# Variants of a nanobody directed at TrbM

The target was the TrbM protein from Burkholderiaceae, or possibly one domain of it.

Target sequence: MPSTRHIVAVLIASLLSIPSAMAEDNTEPCGALLCLAGAMIGHGGGGACTGYIDKYFSIISWRHGHMDLGATSANRMSFLNQCPSEDPATKQAVNDRYGTQTAL

Starting nanobody (VHH), numbered sequentially along the chain: QWQLVESGGGLVQAGGSLRLSCTASGFTFSRAFMGWYRQTAGNEREWVAFINPRGPTLYADSVKGRFTISRDNAKNTVYLQMNSLKPEDTAVYYCAALDPLISGVSWGQGTPVTVSS

Computed backbone of the complex, before any changes:
Amino acid sequence: MPSTRHIVAVLIASLLSIPSAMAEDNTEPCGALLCLAGAMIGHGGGGACTGYIDKYFSIISWRHGHMDLGATSANRMSFLNQCPSEDPATKQAVNDRYGTQTAL
Amino acid sequence: QWQLVESGGGLVQAGGSLRLSCTASGFTFSRAFMGWYRQTAGNEREWVAFINPRGPTLYADSVKGRFTISRDNAKNTVYLQMNSLKPEDTAVYYCAALDPLISGVSWGQGTPVTVSS
Repeated sequence: MPSTRHIVAVLIASLLSIPSAMAEDNTEPCGALLCLAGAMIGHGGGGACTGYIDKYFSIISWRHGHMDLGATSANRMSFLNQCPSEDPATKQAVNDRYGTQTAL
Repeated sequence: QWQLVESGGGLVQAGGSLRLSCTASGFTFSRAFMGWYRQTAGNEREWVAFINPRGPTLYADSVKGRFTISRDNAKNTVYLQMNSLKPEDTAVYYCAALDPLISGVSWGQGTPVTVSS
């Protein structure tokens, strides 16, 4: 559905103007990882983190109308792994803390 | 355990620029999440910026577009470039390092920044 609606013509106007000046918010997984790591030290990132944290907690696997904690944690870990960070132990620590929670 | 030393604070006029540095020792810096926080008298510390070990960044709305966090993993150093400074940026600025493997946070002692009008 969403992937078939992208207009090819838009690509021409942007023509890979990859000026690094605008890429402060890379991807949702990297933002979530940063924001959850900040939450672990007791200092959240305020409103800038709200969307990233909400995205992480919106990843829920359901079974028989109830949250499947194991599948939810695994899918959240898979989401964090989309960030190109090379330290899986860091992602695991964040996901151990939050992977079965509904909020901070 | 990490030791963090901030430098670069001082007095600057509004509209000016200042660059803060924080050098870490005693740990593997390249895996650390690094952040800058600030605190004014009578208030709790306010988050300013984060940087992921690989470089992705995030900023508080009040500083986005004016401040740039960066890191040099070879020098174990994180920076905060502060441009277009305003009097409300006056605070003590703290470097923070998060090590998720020990569930620990380390703080520097802070470097004061005063922005005069």

All structures and effects on binding described here were computed, and none was measured.

## 1. Leu58Gln

Leu58Gln was predicted to reduce binding sharply relative to the starting design, which served as the first baseline. In the binder's CDR2, Leu58 had rested against Ala48 and Tyr52 on a target helix. Glutamine left the complex without a reliable model, possibly because a polar amide was a poor partner for a methyl group and an aromatic ring.

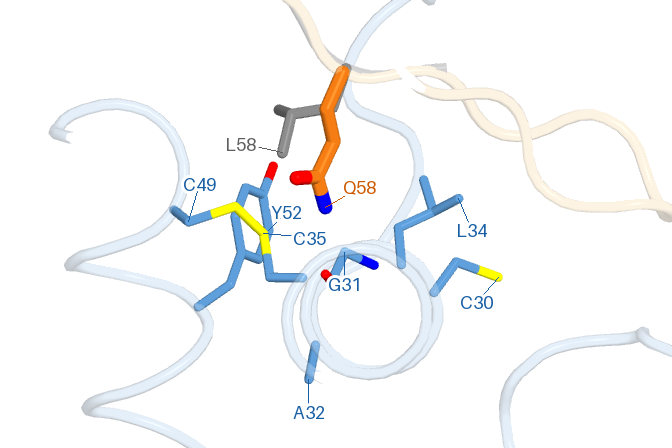
Leu58Gln laid onto the baseline pose, with the old side chain in gray, the new one in orange and target residues, including Leu34, Cys49 and Tyr52, in blue. In every panel, a dashed line is a polar contact in that particular model; a bond that most other predictions lack is treated as absent in the text.

## 2. Arg54Met

Arg54Met greatly weakened predicted binding and was set aside. Arg54 of CDR2 had lain along Ser85 and Glu86 in a target loop, whereas the variant could not be placed with confidence. Methionine retained a long, flexible chain but lacked the guanidinium group, which suggested that this polar, acidic loop preferred a charged or hydrogen-bonding neighbor.

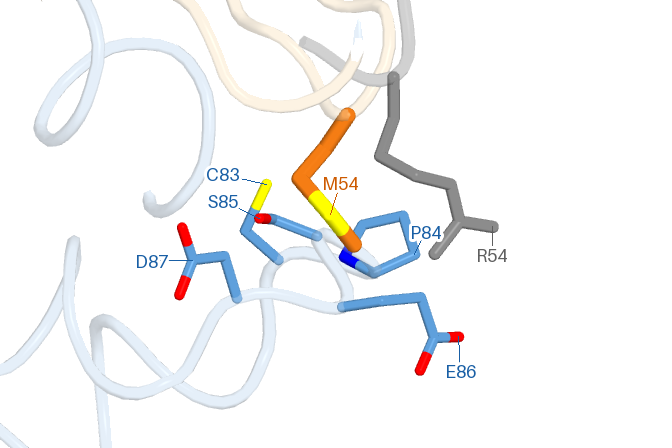
Arg54Met superimposed on the baseline pose, beside target Pro84, Ser85, Glu86 and Asp87.

## 3. Leu58Tyr

Leu58Tyr was expected to make the nanobody a much looser binder than the baseline. No dependable arrangement replaced the packing of leucine against target Ala48 and Tyr52. Tyrosine offered ample nonpolar surface, so the site may have required the compact, branched shape of leucine as well as its hydrophobicity.

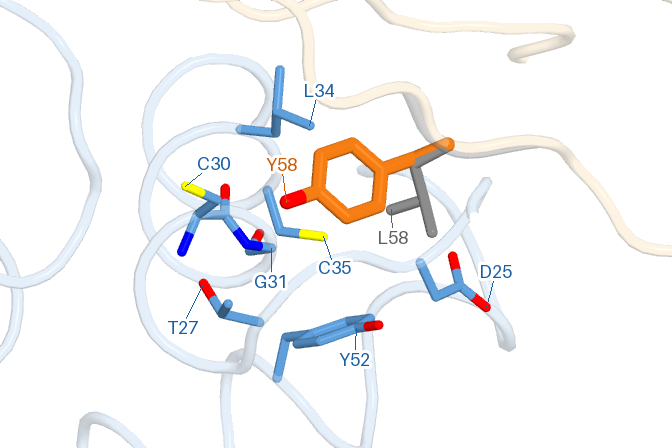
Leu58Tyr overlaid on the baseline pose, with target Cys30, Leu34, Cys35 and Tyr52.

## 4. Arg31Ser

With Arg31Ser in CDR1, computed affinity decreased relative to the baseline. Arg31 had only grazed target Asp87 and Thr90, yet the position of the serine variant was uncertain. Such slight contact did not explain the loss, although a longer-range attraction between arginine and aspartate may have contributed.

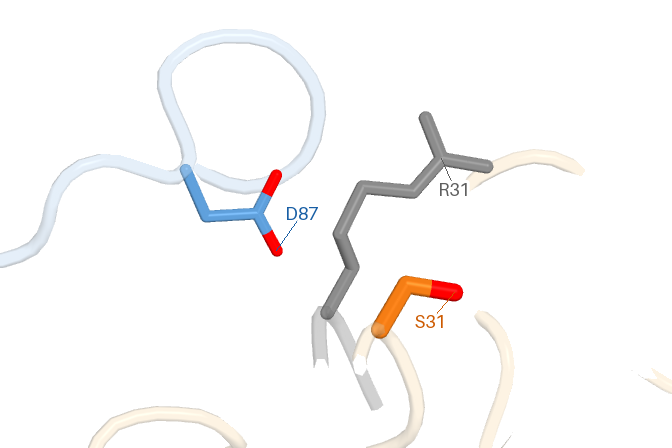
Arg31Ser shown with target Asp87.

## 5. Pro100Glu

The prediction for Pro100Glu was a large reduction in binding. Pro100 of CDR3 had sat against target Thr90, and the glutamate variant had no well-defined binding mode. The mutation both freed the backbone from the proline ring and introduced a charge that would be costly to bury; either could have been responsible.

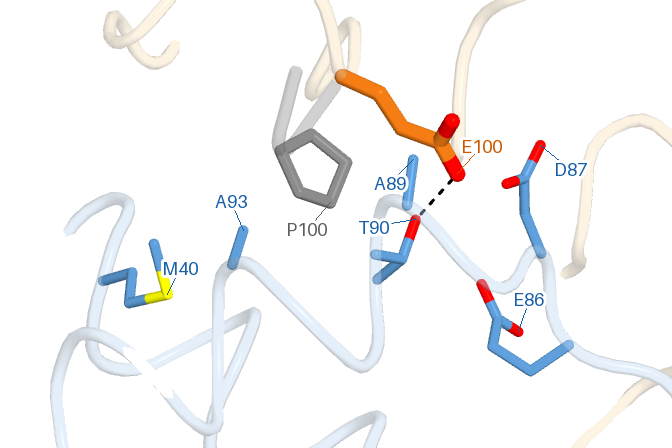
Pro100Glu among target residues including Asp87, Ala89, Thr90 and Ala93.

## 6. Asn52Lys

Asn52Lys weakened binding in the calculation and was not retained. Asn52 of CDR2 had touched target Leu34, but no trustworthy contacts could be assigned to lysine. A long, charged side chain was probably harder to accommodate beside that leucine than a short, neutral amide.

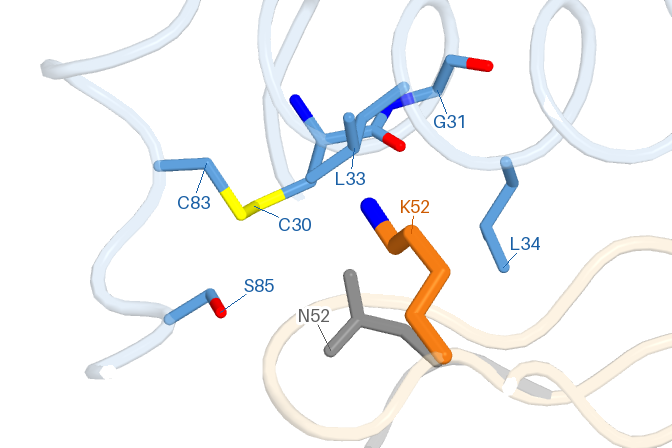
Asn52Lys laid onto the baseline pose, near target Leu33, Leu34 and Ser85.

## 7. Phe50Asp

As modelled, Phe50Asp made binding far looser than in the baseline. The ring of Phe50, in CDR2, had covered Leu34 and Gly38 on a target helix, and the variant found no convincing placement. Glycine leaves a shallow patch on a helix that a flat ring can occupy, and a small, strongly hydrated carboxylate was presumably ill suited to that role.

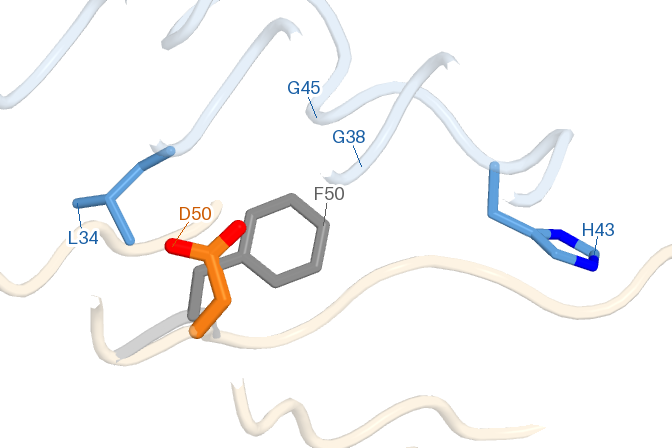
Phe50Asp superimposed on the baseline pose, with target Leu34, Gly38, His43 and Gly45.

## 8. Phe50Ser

The Phe50Ser variant had lower predicted affinity than the baseline. It likewise gave up the ring that met target Leu34 and Gly38, and its bound geometry was unresolved. The penalty was smaller than with aspartate, consistent with one cost for removing nonpolar surface and a further cost for adding charge.

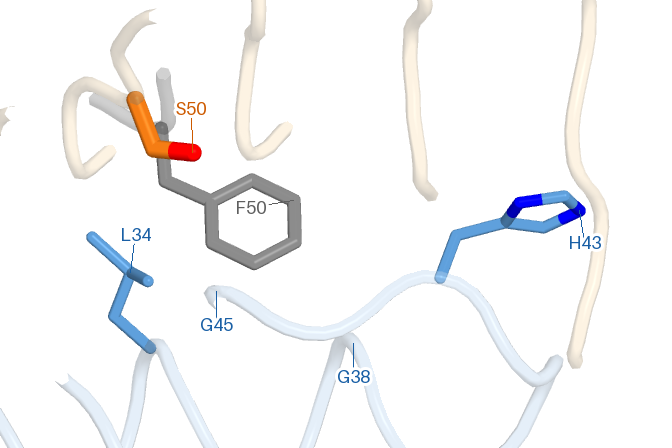
Phe50Ser shown with target Leu34, Gly38, His43 and Gly45.

## 9. Pro53Ser/Ser103Leu

Pro53Ser/Ser103Leu was predicted to enhance binding, and the double variant became the baseline. Neither original residue had maintained contact with the target. In CDR2, the new Ser53 formed hydrogen bonds to target Glu86 through its backbone and side chain, while in CDR3 Leu103 settled against target Met40.

Both changes were chemically plausible. Serine supplied a hydroxyl and a backbone NH that proline lacked, and leucine gave the methionine a nonpolar partner. Because they were introduced together, the gain could not be assigned to either.

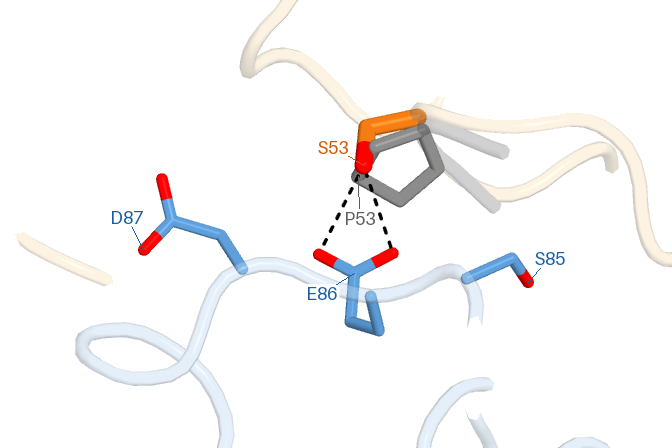
Pro53Ser beside target Ser85, Glu86 and Asp87.

## 10. Phe50Leu

Phe50Leu weakened computed binding, so phenylalanine was kept. In the new baseline, Phe50 had reached from target Leu34 to Gly44 and Gly45 in a target loop. Leucine held only the contact with Leu34. Taken with the aspartate and serine variants, this suggested that hydrophobicity alone was insufficient and that the breadth of the ring mattered.

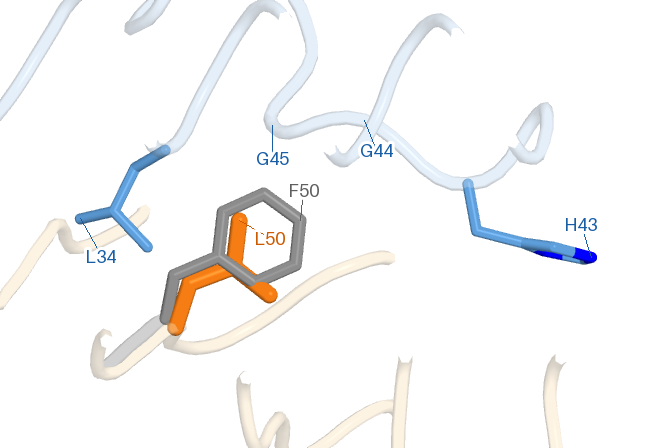
Phe50Leu with target Leu34, His43, Gly44 and Gly45.

## 11. Gly104Arg

Gly104Arg was expected to give a tighter binder than the baseline and was carried forward. Gly104 of CDR3 had merely brushed target Ile41, and arginine made no persistent contact of its own.

The interface changed elsewhere. Binder Tyr37 gained packing with target Ile41, and binder Leu98 with target Ala37, while binder Phe50 exchanged target Gly44 for Gly38. Binder Phe33 and Pro56 lost contact with target Leu33 and Cys30, respectively. Replacing a flexible glycine may have restricted the loop favorably, but no direct interaction accounted for the gain.

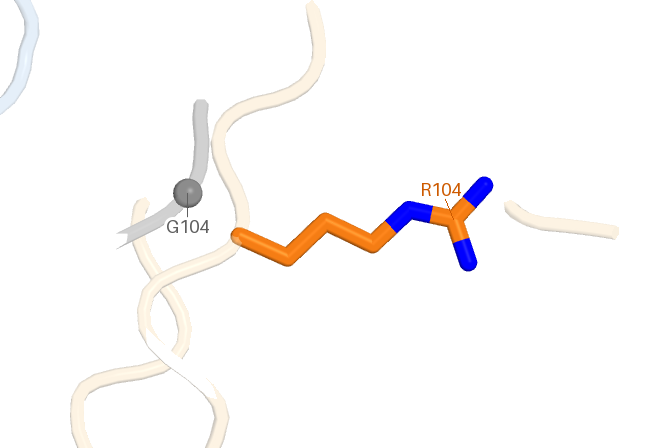
Gly104Arg with the previous binder laid onto the new pose and no target residue near enough to be drawn.

## 12. Thr57Pro

With Thr57Pro, predicted affinity fell below that of the baseline. The backbone of Thr57 in CDR2 had formed a hydrogen bond to target Asn26; proline had no lasting contact, and the binder shifted on the target. Binder Phe50 traded target Gly38 for Gly44, and binder Leu58 gained target Leu34 and Tyr52. Meanwhile, binder Tyr37 and Arg54 lost their packing with target Ile41 and Glu86, respectively. Proline's missing NH and restricted backbone angles could each have disturbed this stretch of CDR2.

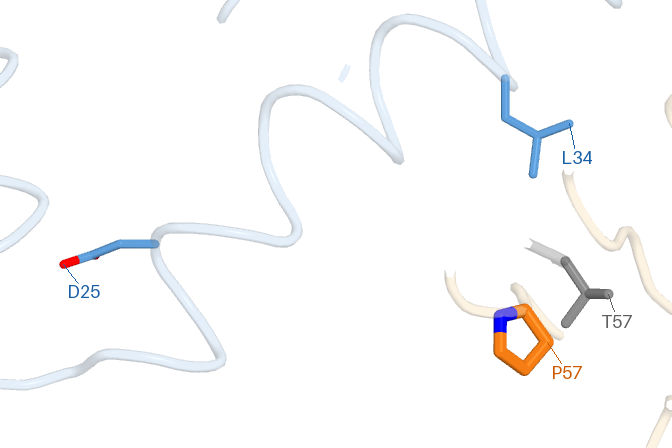
Thr57Pro shown with target Asp25 and Leu34.

## 13. Leu98Phe

For Leu98Phe, the calculation indicated reduced binding. Leu98 of CDR3 had fitted against Ala37, Met40 and Ile41 on a target helix, and phenylalanine kept Ala37 and Ile41 but met Gly38 in place of Met40. Binder Phe50 moved from target Gly38 to Gly44, binder Tyr37 lost target Ile41, and binder Arg54 lost target Glu86.

New contacts of binder Phe33 with target Leu33 and of binder Leu58 with target Tyr52 evidently did not compensate. The larger ring appeared to compete with its neighbors for the same helical surface.

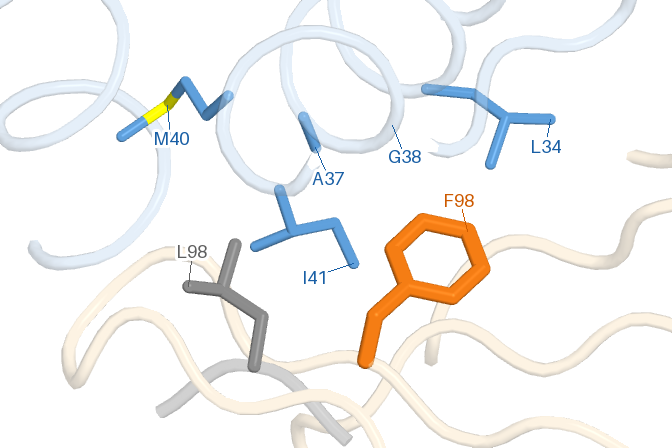
Leu98Phe against target Leu34, Ala37, Gly38, Met40 and Ile41.

## 14. Ser53Asn

Ser53Asn severely weakened predicted binding. In this baseline, Ser53 no longer showed its earlier hydrogen bonds to target Glu86 and only skimmed target Asp87. The asparagine variant nevertheless yielded no credible complex. The contacts did not explain so large an effect, though the CDR2 turn may have had little room for a larger side chain.

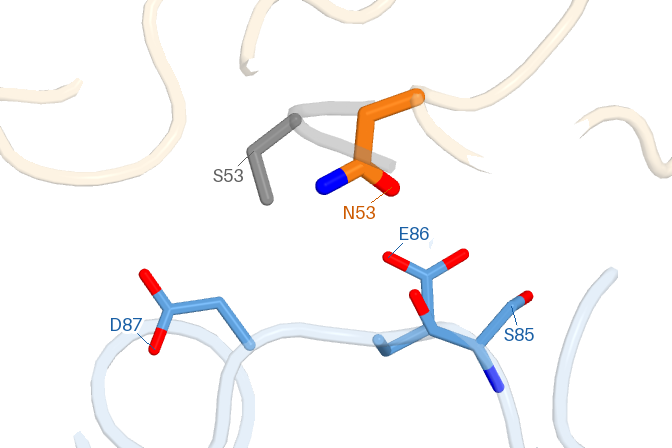
Ser53Asn beside target Ser85, Glu86 and Asp87.

## 15. Asn52Tyr/Leu98Val

Asn52Tyr/Leu98Val was modelled as a far looser binder than the baseline. Binder Asn52 had contacted target Leu34 and Glu86, with a hydrogen bond to the latter, and binder Leu98 had covered target Ala37, Met40 and Ile41. Neither replacement could be located reliably on the target. Tyrosine may have crowded the first site, or valine may have fallen short at the second, but the two effects were not separated.

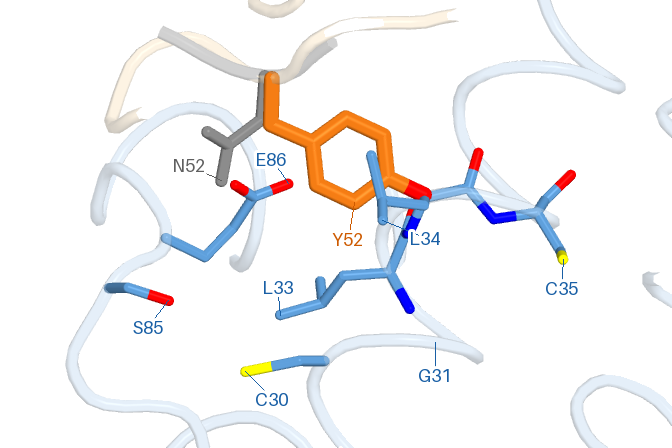
Asn52Tyr overlaid on the baseline pose, near target Leu33, Leu34, Ser85 and Glu86.

## 16. Leu58Asn

In the Leu58Asn variant, computed affinity dropped steeply from the baseline. By this stage Leu58 made only glancing contact with target Asn26, Leu34, Cys35, Ala48, Cys49 and Tyr52, yet asparagine left the docking in doubt. Together with the glutamine and tyrosine results, this implied that leucine suited a largely nonpolar recess in both shape and character, even without close packing.

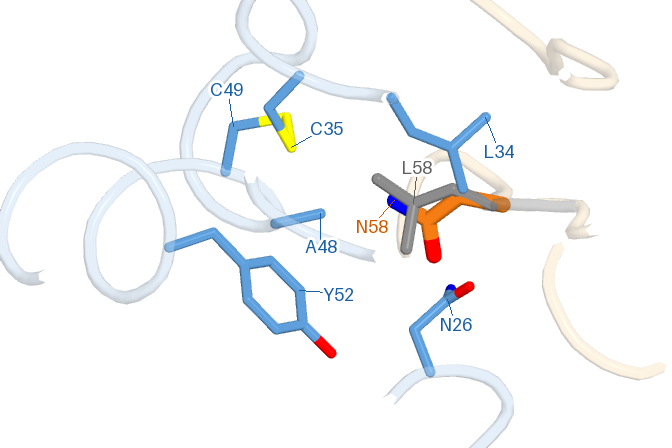
Leu58Asn laid onto the baseline pose, among target Asn26, Leu34, Cys35, Ala48, Cys49 and Tyr52.

## 17. Pro56Thr

Pro56Thr was predicted to enhance binding greatly and entered the baseline. Pro56 of CDR2 had simply leaned on target Ser85, whereas threonine formed hydrogen bonds with both the backbone and the side chain of that residue. Binder Arg54 also gained a hydrogen bond to the backbone of target Pro84, although binder Leu98 lost contact with target Ile41.

Loops often expose polar groups that a helix would satisfy internally. The gain probably came from pairing with such groups, perhaps aided by release of the proline constraint.

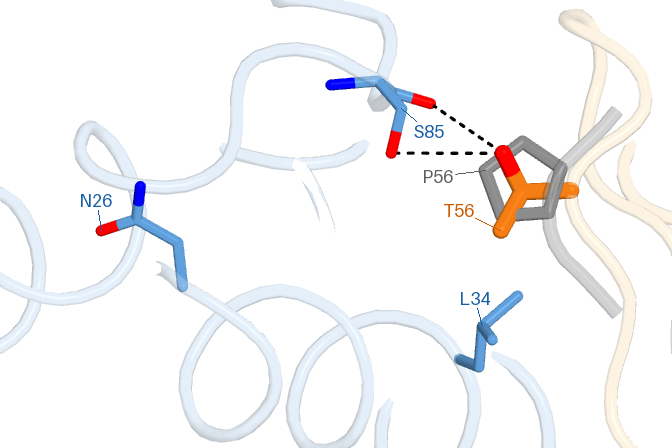
Pro56Thr with target Asn26, Leu34 and Ser85.

## 18. Thr56Ser/Val105Leu

Thr56Ser/Val105Leu strongly weakened modelled binding, and neither mutation was kept. Binder Thr56 had been hydrogen-bonded to target Ser85, and Val105 of CDR3 had abutted target Ile41; the variant had no secure orientation. Serine kept the hydroxyl but lost the methyl group that may have helped orient it, while leucine may have been too long for the space beside the isoleucine. The contribution of each remained unknown.

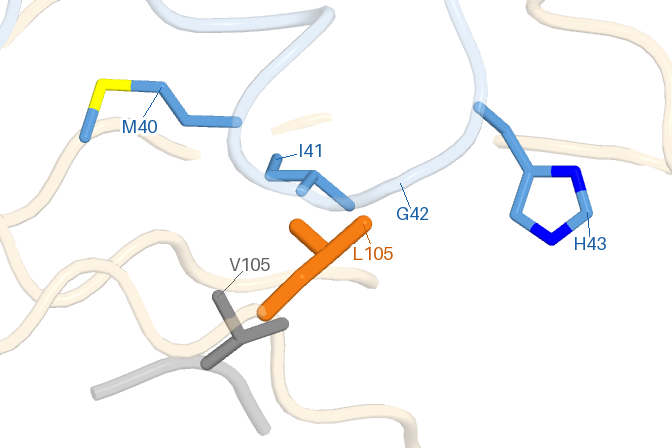
Val105Leu superimposed on the baseline pose, with target Met40, Ile41, Gly42 and His43.

## 19. Phe33Tyr

Phe33Tyr was expected to make binding much looser than in the baseline. Phe33 of CDR1 had lain across target Leu34, Ala37, Gly38 and Ile41. Tyrosine retained Leu34 and Ala37, reached target Thr90 and formed a hydrogen bond to target Glu86, but left Gly38 and Ile41.

Binder Leu58 and Leu98 gained packing with target Tyr52 and Ile41, respectively. However, binder Phe50 lost target Gly45, and binder Asn52 and Arg54 lost their respective hydrogen bonds to the backbone of target Ser85 and Pro84. Accommodating the added hydroxyl apparently cost more in the surrounding interface than its own bond returned.

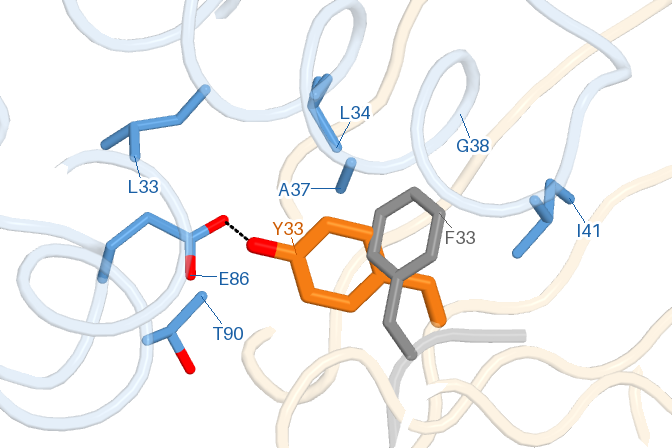
Phe33Tyr among target residues including Leu34, Ala37, Ile41, Glu86 and Thr90.

## The resulting design and the preferences of TrbM

The best design in the series carried Pro53Ser/Pro56Thr/Ser103Leu/Gly104Arg and was predicted to bind far better than the start, with a confidently modelled interface.

Final sequence: QWQLVESGGGLVQAGGSLRLSCTASGFTFSRAFMGWYRQTAGNEREWVAFINSRGTTLYADSVKGRFTISRDNAKNTVYLQMNSLKPEDTAVYYCAALDPLILRVSWGQGTPVTVSS

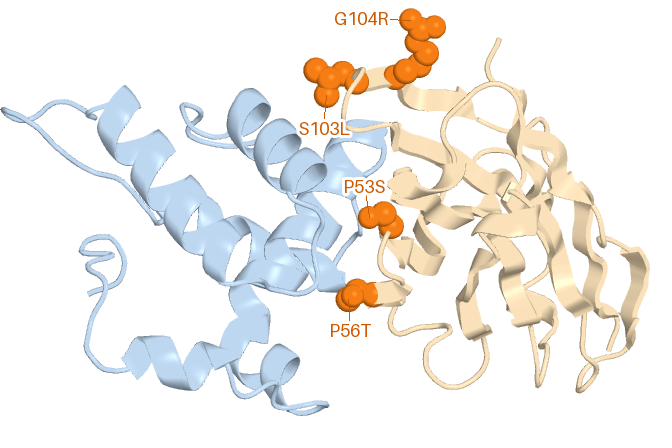
The whole final complex, with the target in pale blue, the binder in pale orange and the side chains that differ from the start as orange spheres.

The predictions favored a closely fitted nonpolar surface over the target helix bearing Leu34, Ala37, Gly38, Met40 and Ile41. On the binder, this meant phenylalanine at positions 33 and 50 and leucine at 58 and 98. Binder Ala96, Val105 and the framework residues Tyr37 and Trp107 surrounded target Ile41, with Tyr37 also hydrogen-bonded to the backbone of target His43. Binder Trp47 covered target Gly45 and Ala48, while binder Pro100 and Leu101 met the target helix around Ala89.

At the target loop from Pro84 to Glu86, the predictions favored hydrogen-bonding partners in CDR2: a short amide at 52, arginine at 54 and threonine at 56. Binder Ser53 and Leu103 were supported as a pair and Arg104 on its own, although none of the three held a steady target contact in the final model.

Predicted binding suffered when binder positions 50 or 58 became polar, when the ring at 50 was removed, when 33, 53, 58 or 98 was enlarged, when charge was introduced at 52 or 100, when arginine was lost from 31 or 54, and when proline was placed at 57. Overall, the calculations favored preserving the size and shape of the nonpolar core while adding hydrogen bonds along the neighboring target loop.